Target, a polymerase nucleotidyl transferase domain-containing protein from Actinomycetes: MKNYRASRFRPSTALGRIVVKHRDQILALARTYKATNVRVFGSLARGEDDDASDIDLLVDLEPGADLFDLAALDVELERLLGRPVDVVPARLLKPNAAVTAAADAKQL

Starting nanobody, numbered sequentially along the chain: QVQLQESGGGLVQAGGSLRLTCALSERTSNLLVMGWFRQPPGKEREFVASLLGKRGSTHYTDSVKGRFTISRDNAENTLYLQMNSLKTEDTAVYYCAAMVRSPYDRGSYEEYWGQGTQVTVSS

Computed backbone of the complex, before any changes:
């Protein structure tokens, strides 16, 4: 079975461009906190975000990661990006939410 | 200044149960995560279970899944660890920990630890 990957995120809004501008830093912070496969989802992924939108990131947690790692990553990303970031590990989504997030997700 | 105090440890036979309690000294809306760690005799401290402050999502180390349950009483600002089907390898000092977002800088946090409570499981 072929492993399907989310398509690349291409920014179309000011917020999307800020996220892409900091792509390397976001990925480095994620690795520090044992998170991988960083994807954008929600309104930002669809290009439907506005100035009030949160930044929604979907991640996979490495073996040995715990929710203290996730909480630290959330704080550090808000510092980096200057606005609230919602970091969501895929394995903690309920099944219906996981389907919706997967449909929207774009690879960072 | 958040302080954590554990209680509920003790001596129990294998197969038994204990309920650990961690009381926070003050209520805070800035709680990011709480959890339990343990240090077995002669070994390094290891993760046991955690609970997100906002979402309430939980996570457990593999060796305790199905036996331990982490929960929180929002009214009492208290974290619990219900430990069932205890095994001798669960013998350790159990520590409560919490991360709290800084009220002065949303890009920083402080980590708090309790002093620990001994759990001893005899065969």
């Amino acid at each position: 079975m072929k492993n399907y990957r989310a398509s690349r995120f291409r920014p179309s809004t000011a917020l999307g461009r800020i996220v892409v501008k900091h792509r390397d830093q976001i990925l480095a912070l994620a690795r520090t906190y044992k998170a991988t496969n960083v994807r954008v989802f929600g309104s930002l992924a669809r290009g439907e975000d506005d100035d009030a939108s949160d930044i929604d990131l979907l991640v996979d947690l490495e073996p040995g990661a715990d929710l203290f790692d996730l909480a630290a990553l959330d704080v550090e990303l808000e510092r980096l990006l200057g606005r609230p970031v919602d970091v969501v590990p895929a394995r903690l989504l309920k099944p219906n939410a996981a389907v919706t997030a997967a449909a929207d997700a774009k690879q960072l | 200044q958040v302080q954590l105090q554990e209680s509920g440890g003790g001596l129990v036979q294998a197969g038994g149960s204990l309920r650990l309690t961690c009381a926070l000294s003050e209520r805070t809306s800035n709680l990011l995560v709480m959890g339990w760690f343990r240090q077995p005799p002669g070994k390094e401290r290891e993760f046991v279970a955690s609970l997100l402050g906002k979402r309430g999502s939980t996570h457990y180390t593999d060796s305790v899944k199905g036996r331990f349950t982490i929960s929180r009483d929002n009214a009492e600002n208290t974290l619990y660890l219900q430990m069932n089907s205890l095994k001798t390898e669960d013998t350790a000092v159990y520590y409560c920990a919490a991360m709290v977002r800084s009220p002065y800088d949303r890009g920083s946090y402080e980590e708090y630890w309790g002093q620990g409570t001994q759990v001893t499981v005899s065969s």

All structures and binding outcomes described here come from computation rather than experiment.

## Design 1: G35A+L52T+M99T

In the starting nanobody, our first incumbent, Gly35 grazes target Phe68, Leu52 rests on target Leu67 and Leu70, and Met99 covers target Phe68, Ala71 and Ala72. Swapping in these substitutions is predicted to leave a far weaker binder, so the incumbent stays. No reliable pose emerges. The short threonines may cover this hydrophobic helix poorly, but no single substitution can be blamed.

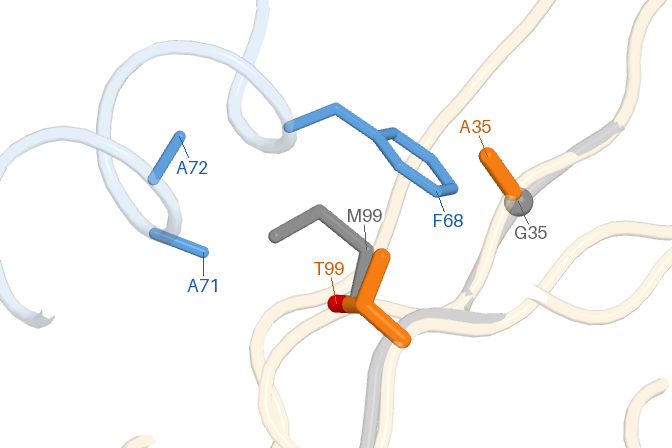
M99T and G35A overlaid on the earlier pose, with old side chains gray, new ones orange, and target Phe68, Ala71 and Ala72 blue. Throughout, dashed lines are the polar contacts of just the one model drawn; the text goes by what most predictions agree on, which may be fewer bonds.

## Design 2: S50Y+R101K+G107P

Binder Ser50 lies against target Leu67 and Phe68, Arg101 forms a salt bridge with target Glu78, and the Gly107 backbone hydrogen-bonds to target Arg79. One would expect this variant to bind far more weakly than the incumbent. It cannot be placed with confidence. Tyrosine may crowd a tight space, and proline may distort the binder's CDR3 loop.

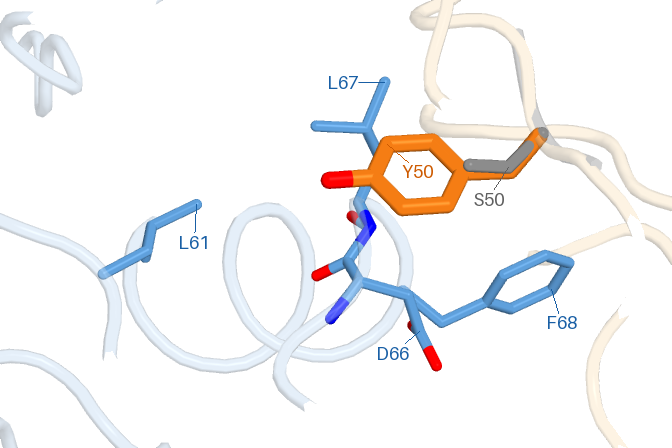
S50Y overlaid on the earlier pose, beside target Asp66, Leu67 and Phe68.

## Design 3: M99Q

Only binder Met99 changes, the residue spanning target Phe68, Ala71 and Ala72. Predicted binding strength seems lower than the incumbent's. Glutamine keeps the contact with Phe68 but loses both alanines. Although similar in length to methionine, it ends in a polar amide, which probably suits their methyl groups less well.

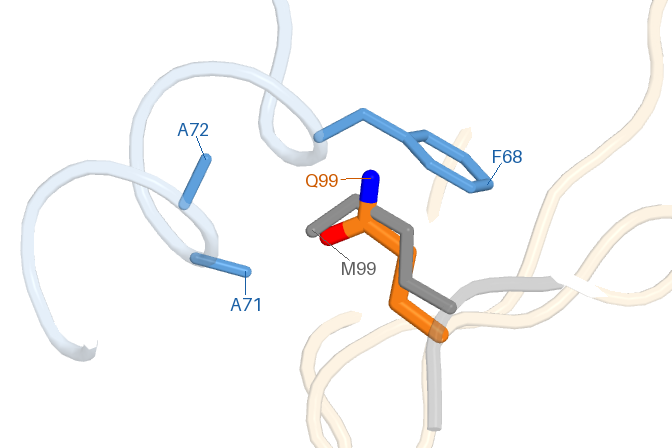
M99Q with target Phe68, Ala71 and Ala72.

## Design 4: H59L

His59, in the binder's CDR2, touches target Asp66 and Leu67 and hydrogen-bonds to target Arg91 and the Ala65 backbone. Following H59L, the nanobody is predicted to bind more tightly, and it becomes the incumbent. Leucine keeps the packing and gives up the hydrogen bonds. Polar groups must shed water to pair at an interface, so those bonds may have been worth less than a nonpolar surface beside Leu67.

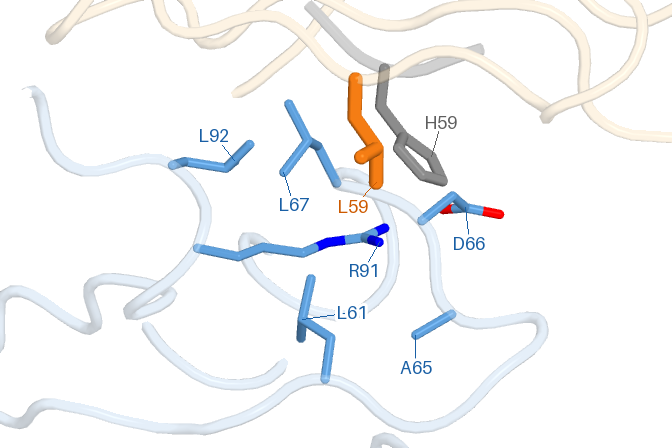
H59L with target Ala65, Asp66, Leu67 and Arg91.

## Design 5: V33A+T58I+G107Y

Binder Val33 contacts target Leu67, Phe68 and Ala71, Thr58 skims target Leu67 and Leu92, and Gly107 offers only its backbone to target Arg79. Introducing all three substitutions is predicted to give a stronger binder, and they are carried forward.

Tyr107 retains the backbone hydrogen bond and adds packing against target Glu78 and Arg79. Ala33 keeps only Phe68, Ile58 stays peripheral, and binder Leu52 and Arg106 lose some packing. Tyrosine is a plausible, though unisolated, source of the gain, since a ring can lie along the carbon stems of charged side chains.

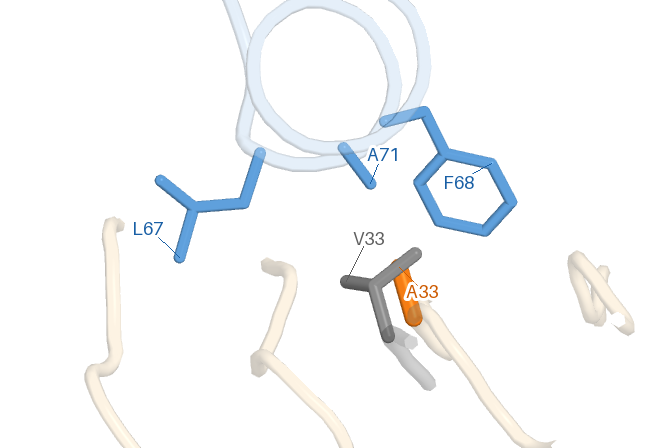
V33A with target Leu67, Phe68 and Ala71.

## Design 6: S108R

Binder Ser108 makes only glancing contact with target Val75. One would expect this variant to bind about as tightly as the incumbent, which is retained. Arginine brushes target Val75 and Arg79 without a firm interaction, suggesting a tolerant position at the rim.

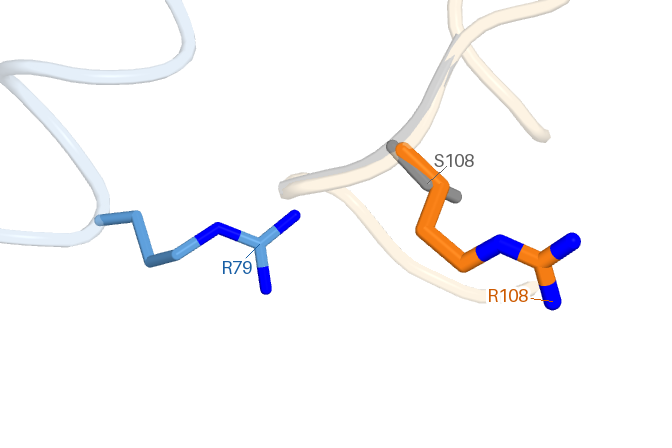
S108R near target Arg79.

## Design 7: S50G+I58L+A97V

Binder Ser50 sits against target Leu67 and Phe68, now also hydrogen-bonding to the Leu67 backbone. Binder Ile58 is marginal, and Ala97 touches target Phe68. Modelled binding strength seems far lower than the incumbent's.

Gly50 loses the hydrogen bond and nearly all contact, Leu58 remains marginal, and Val97 still meets Phe68. Neighboring contacts rearrange, with binder Ala33 leaving Phe68 and Leu59 leaving target Leu67. Removing the serine may loosen this region, though the larger valine could also disturb it.

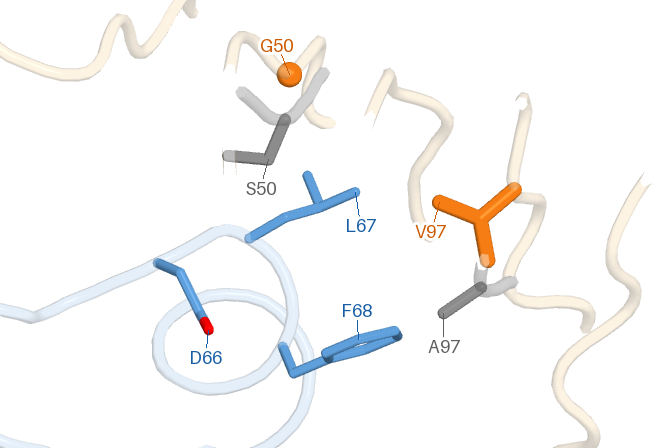
S50G and A97V with target Asp66, Leu67 and Phe68.

## Design 8: A33V+L59H+Y107G

Three binder residues revert: Ala33 on target Phe68, Leu59 on target Asp66 and Leu67, and Tyr107 on target Glu78 and Arg79. Following these reversions, the nanobody is predicted to bind far less tightly. Valine's broader contacts and histidine's hydrogen bonds return, while the tyrosine packing disappears. Only T58I now distinguishes this sequence from the start, so it appears insufficient to explain the earlier gains.

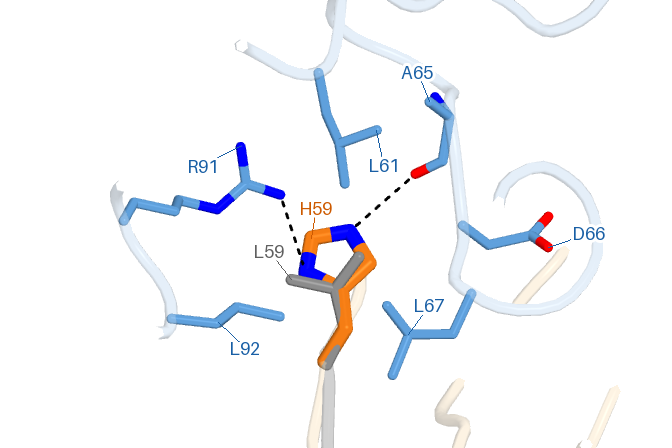
L59H with target Ala65, Asp66, Leu67 and Arg91.

## Design 9: Y109F

Binder Tyr109 lies over target Ala72 and Val75. Swapping in phenylalanine is predicted to leave a roughly equal binder, and tyrosine stays. Both contacts survive, which suggests that the ring matters more than its hydroxyl here.

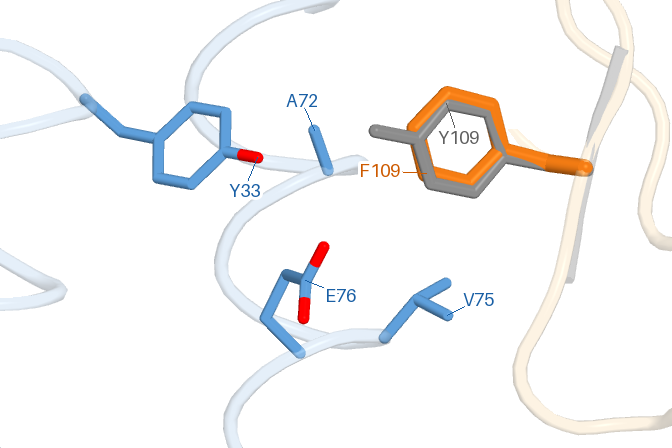
Y109F with target Ala72, Val75 and Glu76.

## Design 10: A33D+R106W+Y107S

Binder Ala33 touches target Phe68, Arg106 pairs with target Glu78, and Tyr107 covers target Glu78 and Arg79. One would expect this variant to bind far more weakly than the incumbent. No dependable complex is obtained. Possible causes include placing a charge beside a hydrophobic ring, removing a salt bridge and losing the tyrosine's packing.

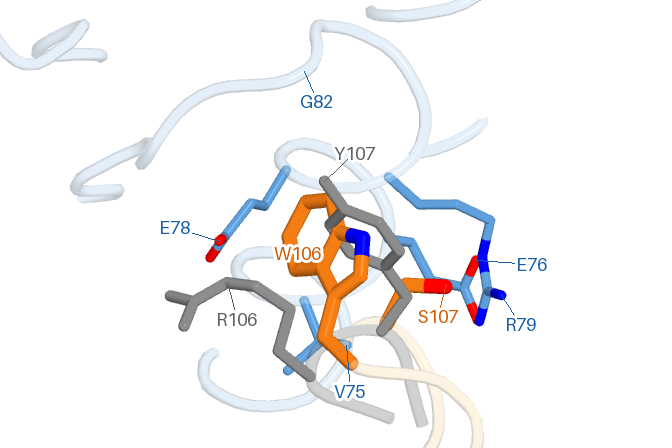
Y107S and R106W overlaid on the earlier pose, near target Glu78 and Arg79.

## Design 11: M99Y+R101Y+E111D

In the binder's CDR3, Met99 spans target Phe68, Ala71 and Ala72, Arg101 pairs with target Glu78, and Glu111 just reaches target Phe68. Computed binding strength seems far below the incumbent's. Tyr99 contacts only Phe68, as glutamine did, Tyr101 cannot form the salt bridge, and Asp111 makes no lasting contact. These losses probably outweigh new packing between binder Leu32 and target Val75.

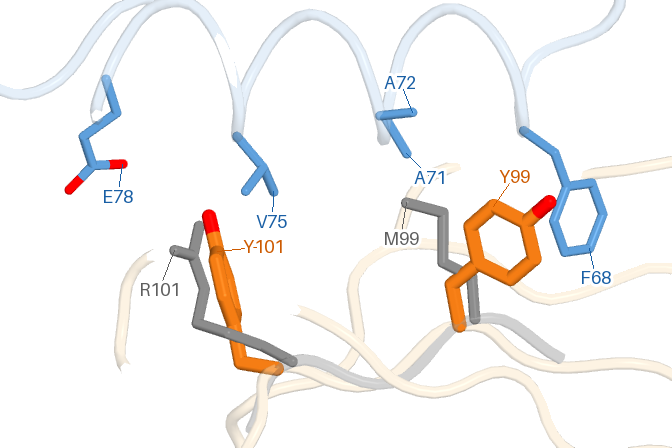
M99Y and R101Y with target Phe68, Ala71, Ala72 and Glu78.

## Design 12: G35L+S50I+Y107T

Binder Gly35 borders target Phe68, Ser50 fits against target Leu67 and Phe68, and Tyr107 rests on target Glu78 and Arg79. Following these substitutions, the nanobody is predicted to bind far less tightly. Its placement is uncertain, so contacts cannot explain the result. As in designs 1 and 2, added bulk at binder position 35 or 50 may leave Phe68 too little room.

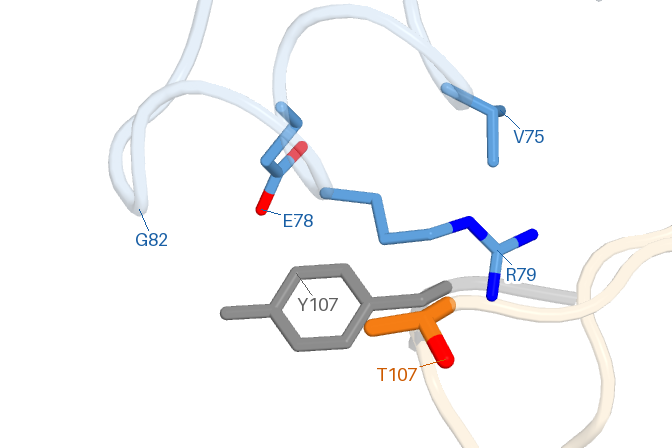
Y107T overlaid on the earlier pose, near target Glu78 and Arg79.

## Design 13: A98I

Binder Ala98 scarcely meets target Phe68. Swapping in isoleucine is predicted to give about as good a binder, and the incumbent stands. The contact remains slight despite the added bulk, so this side chain probably points away from the target.

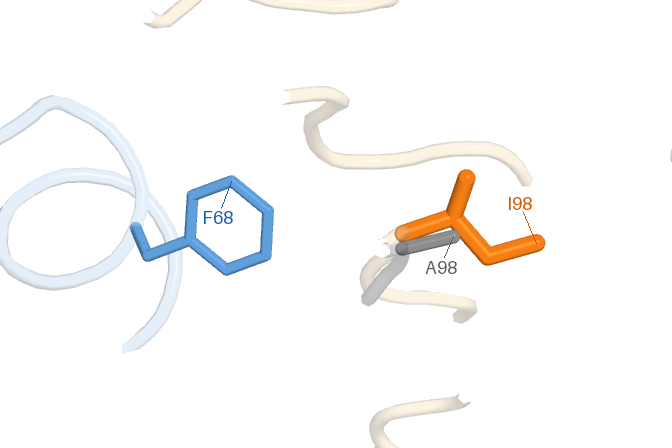
A98I near target Phe68.

## Design 14: Y107A+Y109N+E111S

Binder Tyr107 covers target Glu78 and Arg79, Tyr109 covers target Ala72 and Val75, and Glu111 grazes target Phe68. One would expect far weaker binding from this variant than from the incumbent. Ala107 keeps only packing with Arg79, Asn109 hardly reaches its former partners, and Ser111 has no stable contact. Removing both rings likely uncovers much of the target helix.

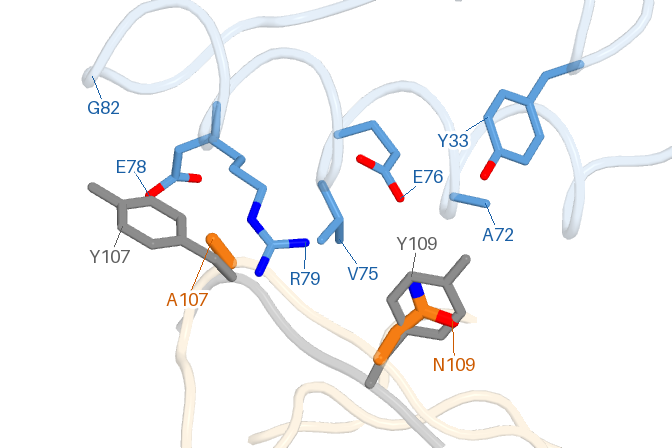
Y107A and Y109N with target Ala72, Val75, Glu78 and Arg79.

## Design 15: L59H

Binder Leu59, lying against target Asp66 and Leu67, now reverts alone. Predicted binding strength seems lower than the incumbent's. Histidine regains its hydrogen bonds to target Ala65 and Arg91 but loses Asp66, and binder Ser50 loses its packing with Leu67. This agrees with design 4: nonpolar fit apparently matters more here than hydrogen bonding.

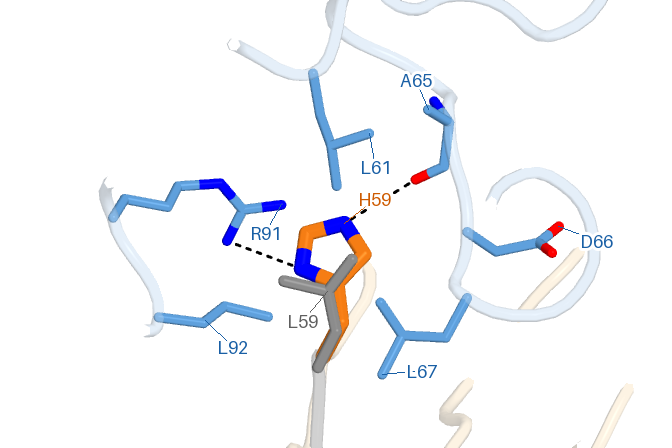
L59H among target Ala65, Asp66, Leu67 and Arg91.

## Design 16: S57F+S108R+E111D

All three binder residues make only faint contact: Ser57 with target Leu67 and Leu92, Ser108 with target Val75, and Glu111 with target Phe68. Following these substitutions, the nanobody is predicted to bind more tightly, and it becomes the incumbent.

Phe57 settles on a hydrophobic patch formed by target Pro89, Leu92 and Leu93. Binder Leu59 also reaches Leu92, and Arg55 gains a hydrogen bond to the target's Val87 backbone, although binder Lys65 approaches the similarly charged target Arg91. Arg108 has no persistent contact and was neutral alone, while Asp111 remains marginal. The phenylalanine is thus the likeliest contributor, but it is never tested separately.

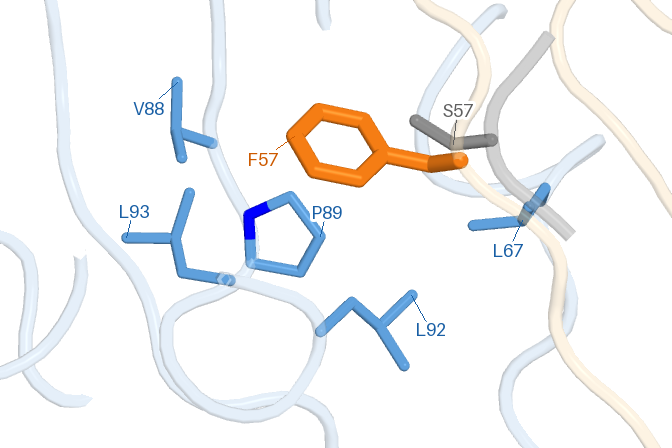
S57F with target Pro89, Leu92 and Leu93.

## Design 17: L59H+M99Q+Y107G

Binder Leu59 contacts target Asp66, Leu67 and Leu92, Met99 spans target Phe68, Ala71 and Ala72, and Tyr107 covers target Glu78 and Arg79. Replacing all three is predicted to leave a weaker binder. Each new residue makes a hydrogen bond, but each packs less than its predecessor, and binder Tyr109 loses a hydrogen bond to target Glu76. The new bonds, and some packing gained elsewhere, apparently fail to compensate.

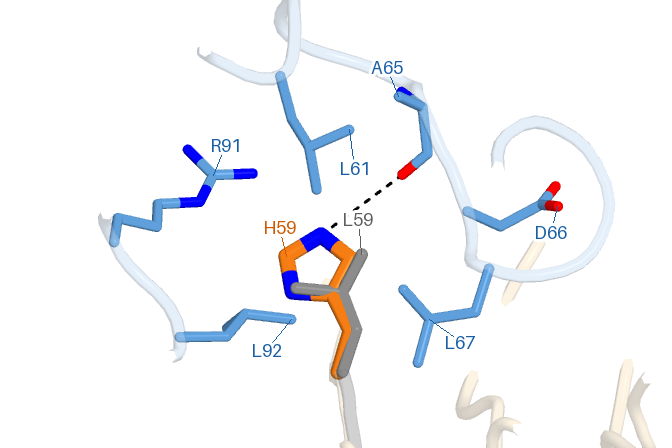
L59H with target Asp66, Leu67, Arg91 and Leu92.

## Design 18: L32M+I58Y+Y107Q

Binder Leu32 skims target Ala71 and Val75, Ile58 skims target Leu67 and Leu92, and Tyr107 rests on target Glu78 and Arg79. One would expect this variant to bind more weakly than the incumbent. Met32 packs more closely, and Tyr58 stays peripheral. Gln107 holds Arg79 through packing and a backbone hydrogen bond but releases Glu78, and binder Tyr109 again loses its bond to target Glu76. Losing the ring at 107 may cost more than methionine adds.

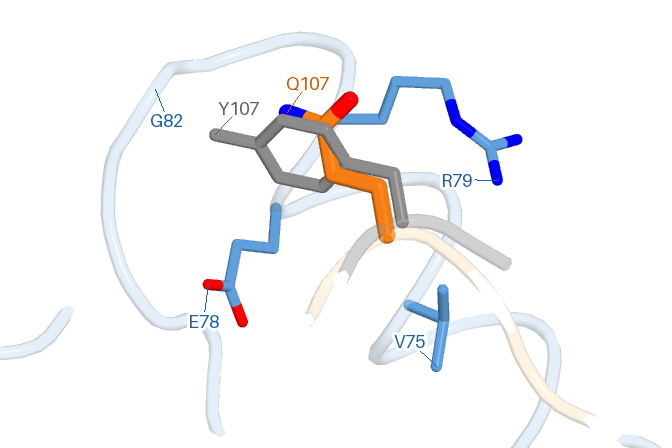
Y107Q with target Val75, Glu78 and Arg79.

## Design 19: A33W+F57M+Y109V

Binder Ala33 touches target Phe68, and Phe57 covers target Pro89, Leu92 and Leu93. Binder Tyr109 lies on target Ala72 and Val75 and hydrogen-bonds to Glu76. Modelled binding strength seems far lower than the incumbent's.

The nanobody shifts on the target. Trp33 engages target Leu67 and Phe68, Met57 trades target Leu93 for Val88, and Val109 only grazes Val75. Binder Ser50 loses its hydrogen bond and its contact with Phe68, and Phe47 leaves target Asp66. The bulky tryptophan may be prying the center of the interface apart.

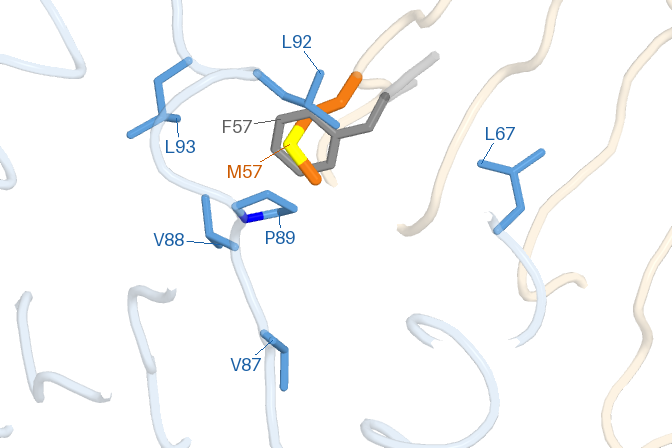
F57M with target Val88, Pro89, Leu92 and Leu93.

## What the predictions favor

Design 16 is the best overall and is predicted to bind far more strongly than the start, with a confidently modelled interface. It carries V33A+S57F+T58I+H59L+G107Y+S108R+E111D.

Final sequence: QVQLQESGGGLVQAGGSLRLTCALSERTSNLLAMGWFRQPPGKEREFVASLLGKRGFILYTDSVKGRFTISRDNAENTLYLQMNSLKTEDTAVYYCAAMVRSPYDRYRYEDYWGQGTQVTVSS

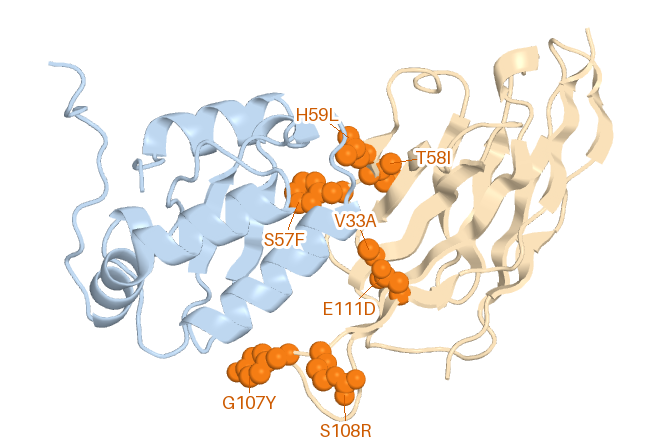
The final complex, with the target pale blue, the binder pale orange, and side chains that differ from the start as orange spheres.

The predictions favor a close, largely nonpolar fit around target Leu67 and Phe68. The binder provides it with small residues at 33, 35, 50 and 97, together with Phe37, Leu52 and Met99. Ser50 adds a hydrogen bond to the target backbone. Single substitutions give the firmest lessons: leucine over histidine at 59, and methionine over glutamine at 99.

Around this center, the predictions favor aromatic rings: binder position 57 on target Pro89, Leu92 and Leu93, position 107 along target Glu78 and Arg79, and position 109 over target Ala72 and Val75. This evidence comes mostly from combined substitutions. Arginines complement the acidic residues, with binder Arg55 pairing with target Asp74 and Asp86, and binder Arg101 and Arg106 with target Glu78. Binder positions 98 and 108 appear tolerant.

Designs fare worse in these predictions when they put bulk or charge in the small positions beside target Phe68, remove the rings or salt bridges along the target helix, or exchange hydrophobic packing for extra hydrogen bonds.